Researcher: A tryptophan on one of the target's strands stands out in this site, which spans both strands and helices. The target is a DUF1722 domain-containing protein from Sporosarcina.

Target sequence: MEKETKIICNQRLILKAAQSVWAANKYFVLACSQQQYRKVREHLRPENVKLVKAYEVLSDVYTAFKEVPSTDLPQITNALYHISGYFKKVLPSAARQELDMLIQVNPKEALRILESYTLHYQVDYLLNCSLWPSKRGNCFNQITALLKDKGKTYPPNTLYWNGNSVIFKQKESNDIF

Starting minibinder, 63 residues: DDDDEEFEVTIFRGKIGGLSILIFIFDDDGKEIFLVLVQDSSGRFRFFKSPDDFREFLRKALR

The predicted pose of the binder on its target:
């Protein structure tokens, strides 16, 4: 669904939104590039973020996505080991050992199992993790969820491409939703 | 100091020709800051800070 949302914000709210986008996406970035993961983590240190405008922090987070390979996850085992740590205290030792081995020999299956564990044990901060294929668009959705309480919205607009420019269409007023 | 100062942010979220698009427009002291995140059907991300670069990308992608 396409829509325009105009939101009244301040620097603290935009910074919190940027940090939440990062939290939801950092394991996807890690699975693709430890270098990019470390770079963004460094930029997000408190001493660094207070030196810039909040939209610059958001820009840094999104820049990591353009430098990440789209189809391969060459460092997925690093991300999976980080995620597996959330389950250390809820899994029996034998199950944990099996998971560690599975991460090495079949990371695709380990990914599916870890998503299943996330749902079963209700690990909130992983539920919308974009490493899960079904959640890859979380960088798109997290912003509006965090900003909606402060925002003033206009009627939804539709984006379309006319061959030269992006054009915004408003819905007809007799369409309730 | 100015961290509590309120300003308007415009956010567009939509799809064009199989591309998922998120656009931010910030007003920083009269200067418009443009940020666009795009994801194509293969899952690859693009990010633009220039409206002209984004328009040129769309011309190539949506020929």

How do they fit together?

Modeller: The binder's helix rests on that tryptophan, Trp161. Its first strand pairs with the target's strand from Thr5 to Cys9, and its sheet covers helical target residues including Tyr55, Tyr62 and Phe140. All structures and outcomes here are computed predictions, untested by experiment. Each round mutates the running best binder, and only improvements carry forward.

Researcher: Is predicted binding lower or higher after mutating glutamate 5 to glutamine?

Modeller: Higher, so this becomes the running best. The loop glutamate only grazes target Cys9 and Asn10. Glutamine hydrogen-bonds to target Lys53 and pairs backbones with Gln11, probably securing the loop ahead of the first strand.

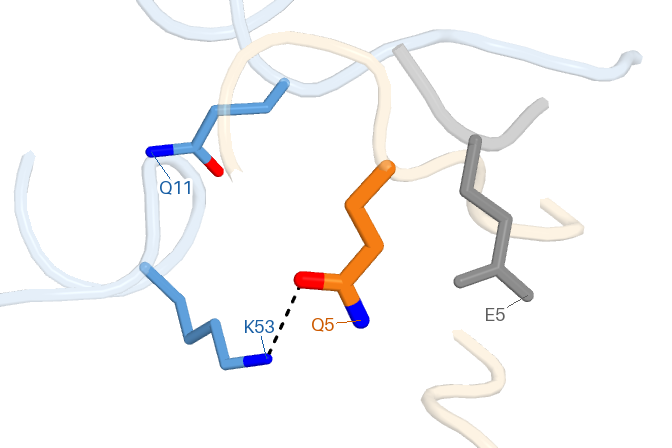
Glutamate 5 to glutamine near target Gln11 and Lys53, with the old side chain gray, the new orange and target residues blue. The close-ups each come from a single predicted structure, whose polar contacts are dashed; a bond that most other predictions lack is treated as absent in the text.

Researcher: Would glutamate 8 to proline leave the binder binding any differently?

Modeller: No, essentially no differently in the prediction, so glutamate stays. Both pack against target Ile8. Proline cannot donate a backbone hydrogen bond, yet this strand position tolerates it, even as binder Ile11 loses its bond to target Thr5.

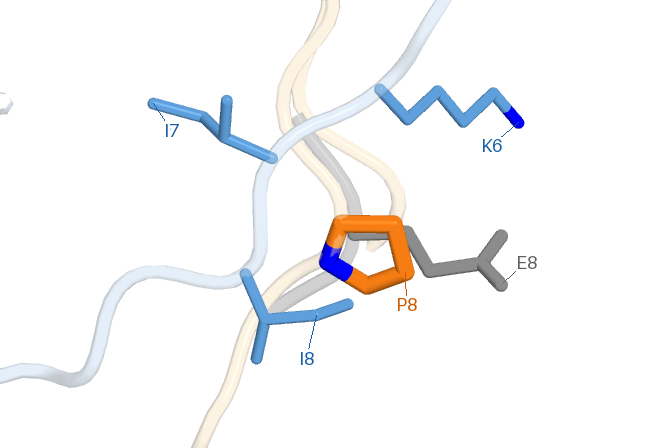
Glutamate 8 to proline beside target Lys6, Ile7 and Ile8.

Researcher: Do glutamate 6 to arginine, phenylalanine 24 to leucine and aspartate 28 to leucine together make association less stable?

Modeller: Yes, predicted stability falls sharply. Arg6 only brushes the target strand. Leu24, on the second strand, keeps target Ile143 but loses Leu58 and Tyr62. Leu28 gives up a salt bridge to target Lys53 and a hydrogen bond to Tyr55. Any of these could contribute.

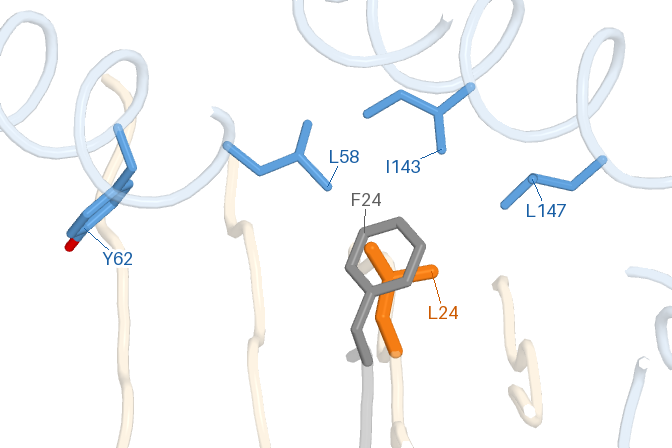
Phenylalanine 24 to leucine among target Leu58, Tyr62, Ile143 and Leu147.

Researcher: Is binding lower or higher with leucine 22 to tyrosine?

Modeller: Much lower, the model predicts. This second-strand leucine lies against target Phe140. Tyrosine hydrogen-bonds to target Asn141 instead, and binder Ser20 also leaves Phe140. The polar bond apparently cannot replace that packing.

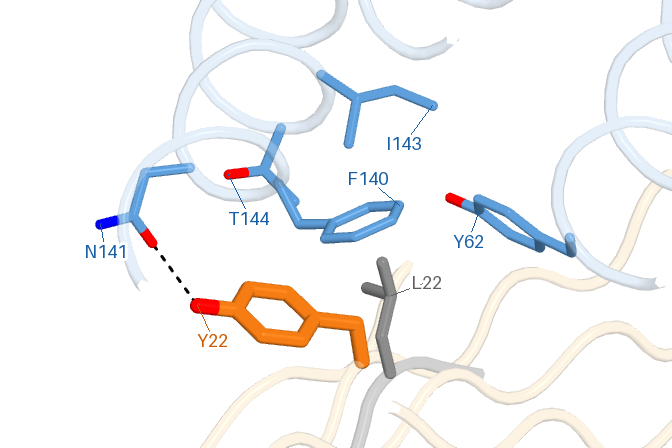
Leucine 22 to tyrosine near target Phe140 and Asn141.

Researcher: Would glutamate 8 to lysine, phenylalanine 47 to isoleucine and leucine 62 to tyrosine change binding?

Modeller: Yes, it is predicted to be far weaker. Lys8 loses the packing on target Ile8, while the binder's new Tyr62 still meets Trp161. On the fourth strand, Phe47 spans target Ser59, Tyr62, Thr63 and Lys66, but isoleucine reaches only Tyr62 and Thr63. Reduced coverage of that helix is plausible as a cause, though not isolated.

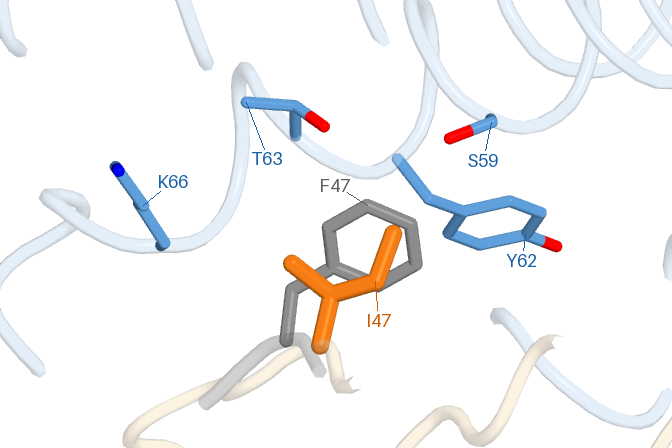
Phenylalanine 47 to isoleucine against target Ser59, Tyr62, Thr63 and Lys66.

Researcher: Does aspartate 28 to histidine make association less stable?

Modeller: Yes, far less stable in the model, which cannot place the binder reliably. Aspartate's short, negative side chain engages both target Lys53 and Tyr55. Histidine is bulkier and lacks that charge, so it presumably cannot stand in.

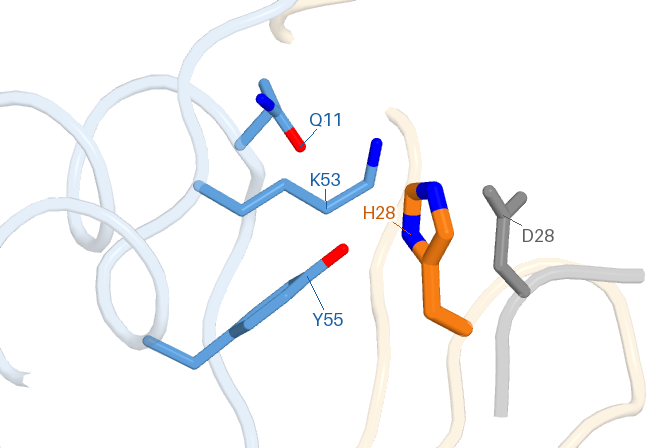
Aspartate 28 to histidine near target Gln11, Lys53 and Tyr55.

Researcher: Does leucine 37 to methionine lower or raise binding?

Modeller: It lowers predicted binding greatly. This third-strand leucine nestles among target Tyr62, Phe65 and Phe140. Methionine swaps Phe65 for Cys139, and binder Arg44 loses a hydrogen bond to target Ser70. Both side chains are hydrophobic, so shape probably matters.

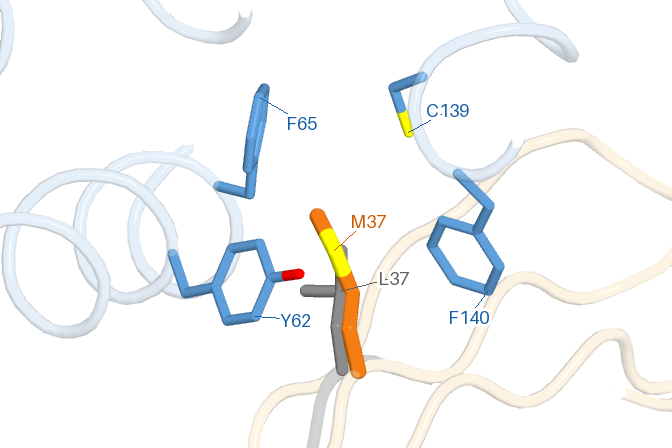
Leucine 37 to methionine among target Tyr62, Phe65, Cys139 and Phe140.

Researcher: Would the binder bind differently with aspartate 2 to glutamine, valine 9 to tyrosine and glutamine 39 to leucine?

Modeller: Yes, far more weakly, by prediction. Position 2 still skims target Gln11. Tyr9 keeps its backbone bond and adds packing on target Ile7, while Leu39 adds Gly137 to its Phe140 contact. Binder Ile11, however, loses target Thr5 and Ile7. Tyrosine might crowd it, but these contacts don't settle the cause.

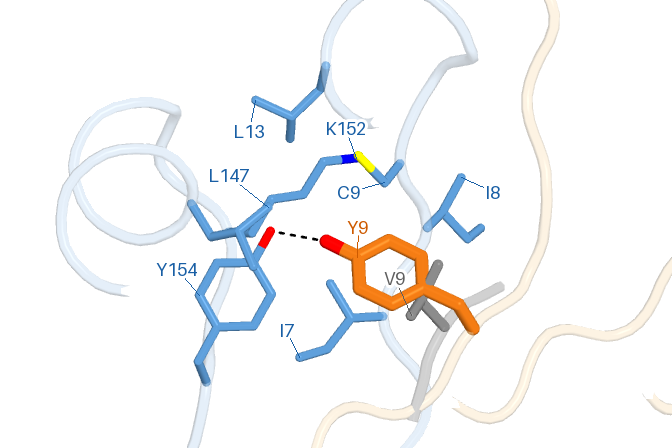
Valine 9 to tyrosine beside target Ile7, Ile8 and Cys9.

Researcher: Does glutamate 6 to alanine destabilize the association?

Modeller: No, computed stability is about the same, and the running best stands. Glutamate packs against target Ile8 and Asn10, which alanine hardly reaches, so that packing seems dispensable.

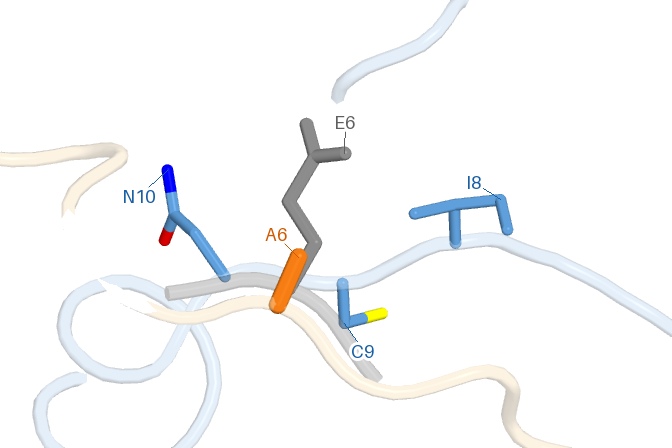
Glutamate 6 to alanine near target Ile8, Cys9 and Asn10.

Researcher: Is binding lower or higher after phenylalanine 7 to isoleucine, isoleucine 16 to valine and aspartate 28 to methionine?

Modeller: Predicted binding is much lower, with no trustworthy arrangement to inspect. In the running best, Phe7 touches target Gln11, Ile14 and Tyr55, and Ile16 touches Leu159 and Tyr160. Losing Asp28's salt bridge is a reasonable suspect, given the histidine result.

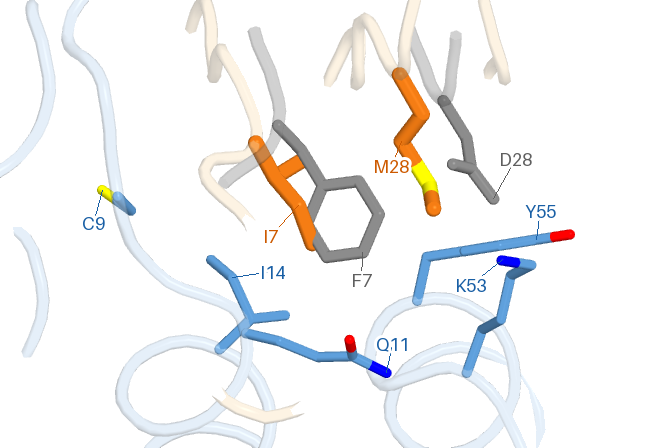
Phenylalanine 7 to isoleucine and aspartate 28 to methionine near target Ile14, Lys53 and Tyr55.

Researcher: Would glutamine 5 to glycine, phenylalanine 7 to tyrosine and isoleucine 16 to tyrosine make any difference?

Modeller: Yes, modelled binding is far weaker. Gly5 keeps the backbone pairing but loses the bond to target Lys53. Tyr7 hydrogen-bonds to target Gln11 but leaves Ile14. Tyr16 retains isoleucine's partners, while binder Leu62 comes off Trp161. These effects cannot be separated.

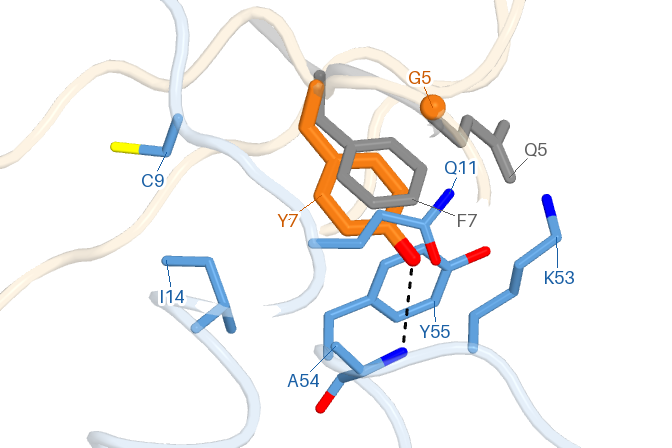
Phenylalanine 7 to tyrosine and glutamine 5 to glycine near target Gln11, Ile14 and Lys53.

Researcher: Is association less stable with glycine 14 to leucine, isoleucine 16 to glutamate and leucine 22 to proline?

Modeller: Yes, much less by prediction, and the binder's placement becomes uncertain. Gly14 has only slight contact with target Asn157. Glutamate puts charge where isoleucine meets target Leu159, and proline may distort the strand facing Phe140.

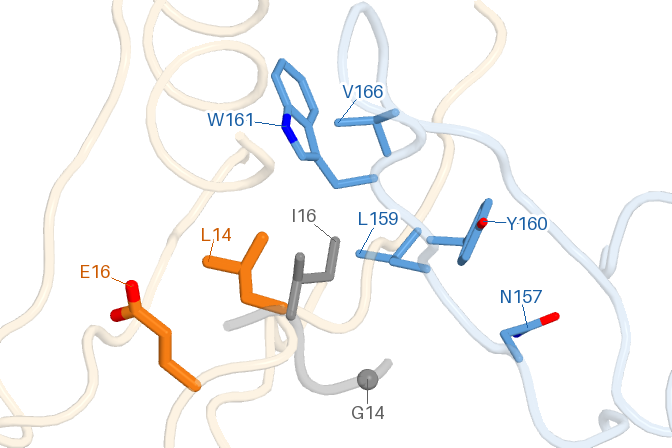
Isoleucine 16 to glutamate and glycine 14 to leucine, overlaid on the earlier pose near target Asn157, Leu159 and Trp161.

Researcher: Does binding fall or rise with aspartate 4 to glutamate, leucine 37 to proline and phenylalanine 47 to isoleucine?

Modeller: It is predicted to fall steeply, and no dependable complex emerges. Asp4 only grazes target Asn10 and Arg12. Leu37 and Phe47 both cover target Tyr62, so replacing them may undo that packing, with proline also straining the sheet.

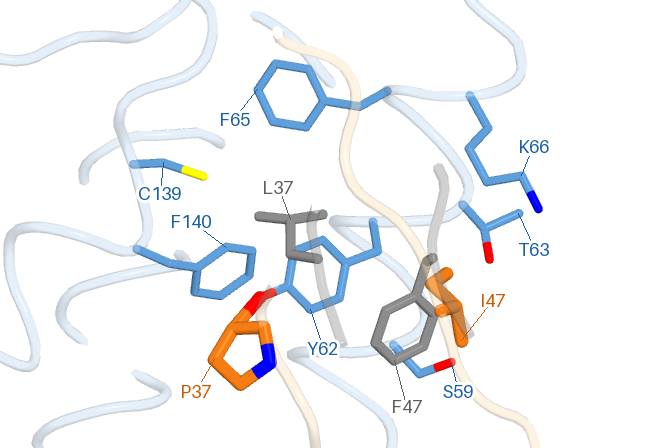
Leucine 37 to proline and phenylalanine 47 to isoleucine near target Tyr62, Phe65 and Phe140.

Researcher: Would aspartate 2 to glutamate, aspartate 3 to leucine and isoleucine 16 to glutamate alter binding?

Modeller: Yes, expected binding is far weaker. Glu2 stays peripheral, and Leu3 gains backbone bonds to target Gln11 and Arg12. Glu16, though, has no lasting contact, and binder Leu62 leaves Trp161. A charge beside that hydrophobic patch may outweigh the loop's gains.

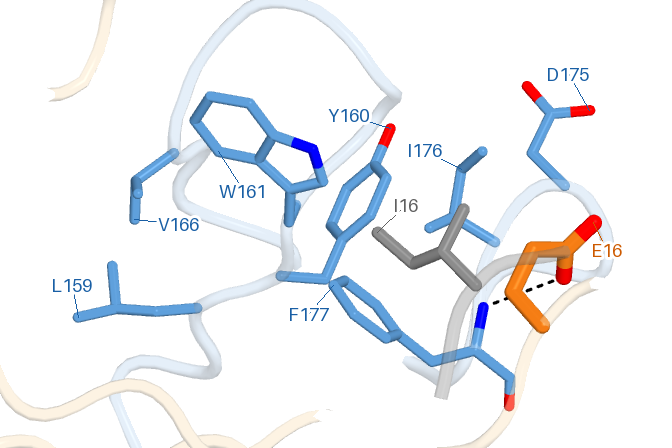
Isoleucine 16 to glutamate near target Leu159, Tyr160 and Trp161.

Researcher: Does leucine 37 to valine make association less stable?

Modeller: Yes, predicted stability drops, though less than with methionine. Valine keeps target Tyr62 and Phe140 but seems too short for Phe65. Binder Phe47 also loses target Thr63 and Lys66.

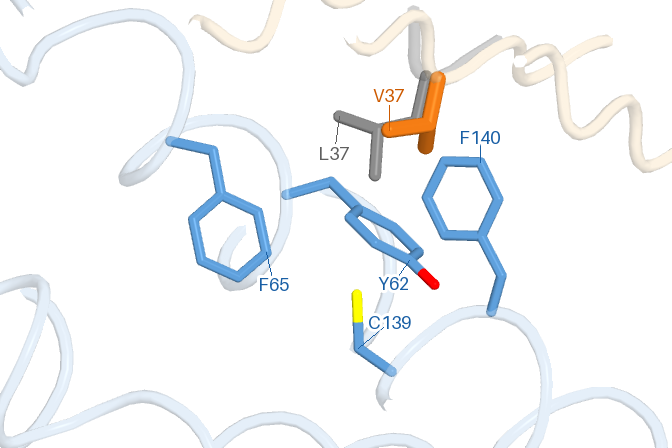
Leucine 37 to valine among target Tyr62, Phe65 and Phe140.

Researcher: Is binding lower or higher after glutamine 5 to arginine?

Modeller: Much lower in the model. The backbone bond to target Gln11 survives, but the hydrogen bond to Lys53 gives way to a close approach of positive charges. Repulsion is a likely explanation.

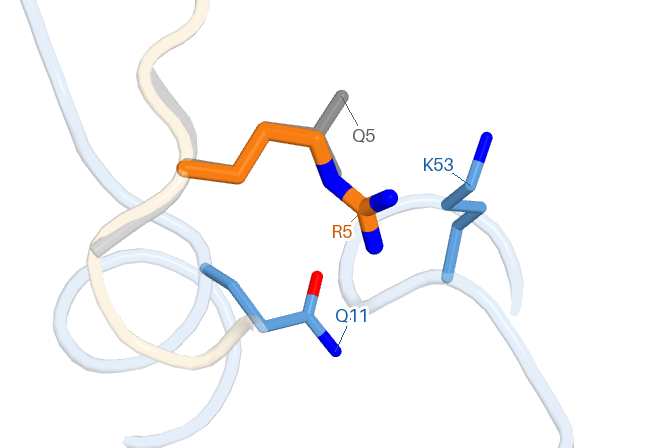
Glutamine 5 to arginine beside target Gln11 and Lys53.

Researcher: Would isoleucine 11 to histidine, isoleucine 33 to leucine and glutamine 39 to tyrosine leave binding any different?

Modeller: Yes, predicted binding is far weaker, without a credible docked structure. The original residues pack on target Ile7, Tyr55 and Phe140, respectively. Histidine adds polarity and tyrosine adds bulk, but there are no new contacts to say which mutation matters.

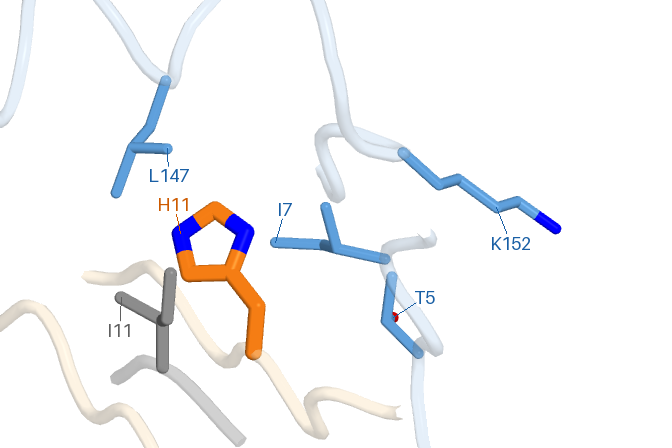
Isoleucine 11 to histidine near target Thr5, Ile7 and Leu147.

Researcher: Does leucine 37 to tryptophan destabilize the association?

Modeller: Yes, severely, according to the prediction. Tryptophan keeps target Tyr62 and Phe140 and reaches Leu58, but misses Phe65, while binder Phe24 loses Tyr62. Methionine and valine also miss Phe65, suggesting that leucine's particular shape suits this aromatic cluster.

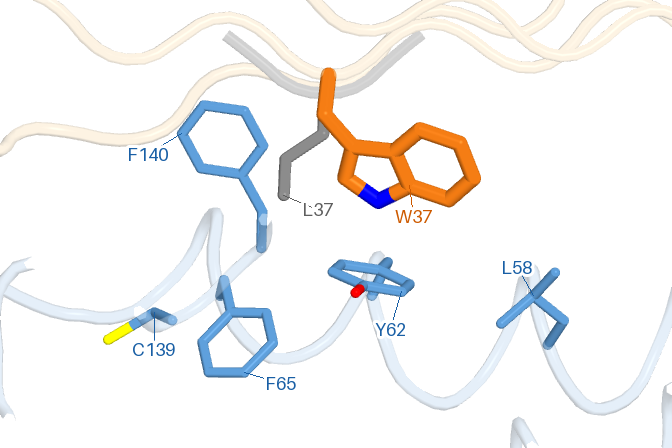
Leucine 37 to tryptophan among target Leu58, Tyr62, Phe65 and Phe140.

Researcher: Is binding lower or higher after aspartate 3 to leucine, phenylalanine 7 to isoleucine and aspartate 27 to asparagine?

Modeller: Predicted binding is higher, making this the running best. Where Asp3 only skims the target, Leu3 packs on Gln11 and Arg12 and bonds to their backbones. Ile7 preserves phenylalanine's contacts, and position 27 remains without a steady partner. The loop may explain the gain, though no mutation is isolated. Leu3 and Ile7 each appear in an earlier losing combination, which casts suspicion on their companions there.

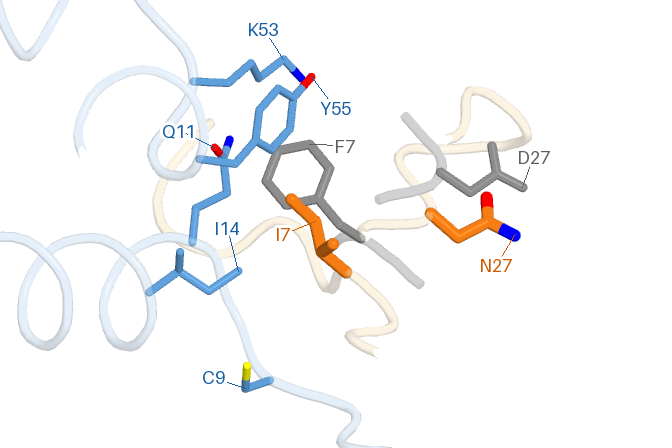
Phenylalanine 7 to isoleucine and aspartate 27 to asparagine, with target Gln11, Ile14 and Tyr55.

Researcher: Which design is best overall?

Modeller: That one, combining Leu3, Gln5, Ile7 and Asn27. Its interface is modelled with confidence, and it is predicted to bind far better than the start.

Final sequence: DDLDQEIEVTIFRGKIGGLSILIFIFNDDGKEIFLVLVQDSSGRFRFFKSPDDFREFLRKALR

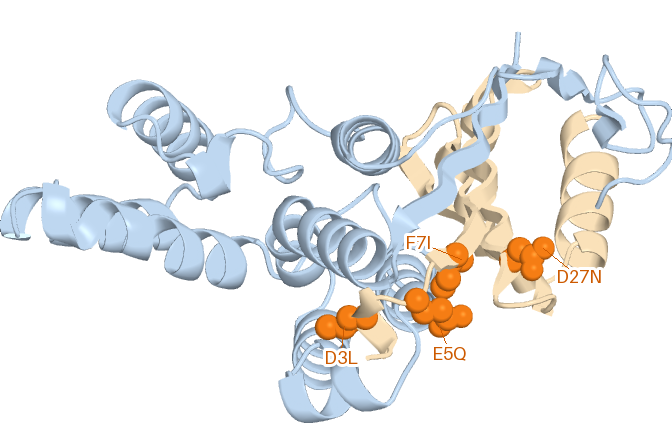
The final complex, target pale blue and binder pale orange, with changed side chains as orange spheres.

Researcher: What does this target want from a binder?

Modeller: The predictions favor backbone pairing along target Ile7 and Cys9, extended to Gln11 and Arg12 by the binder's opening loop. Near target Lys53, they favor neutral glutamine at binder position 5 and aspartate at 28, which also bonds to Tyr55.

Against the target's helices, they favor binder Leu22 on Phe140 and Leu37 among Tyr62, Phe65 and Phe140. Combined mutations give weaker support for aromatic rings at binder positions 24 and 47 and for isoleucine at 16, which joins the binder's helix on target Trp161. Position 7 accepts phenylalanine or isoleucine, while 6 tolerates alanine and 8 proline.

They disfavor positive charge beside target Lys53, removing binder Asp28, reshaping Leu37, trading packing on target Phe140 for a polar bond and, probably, acidic side chains at binder position 16.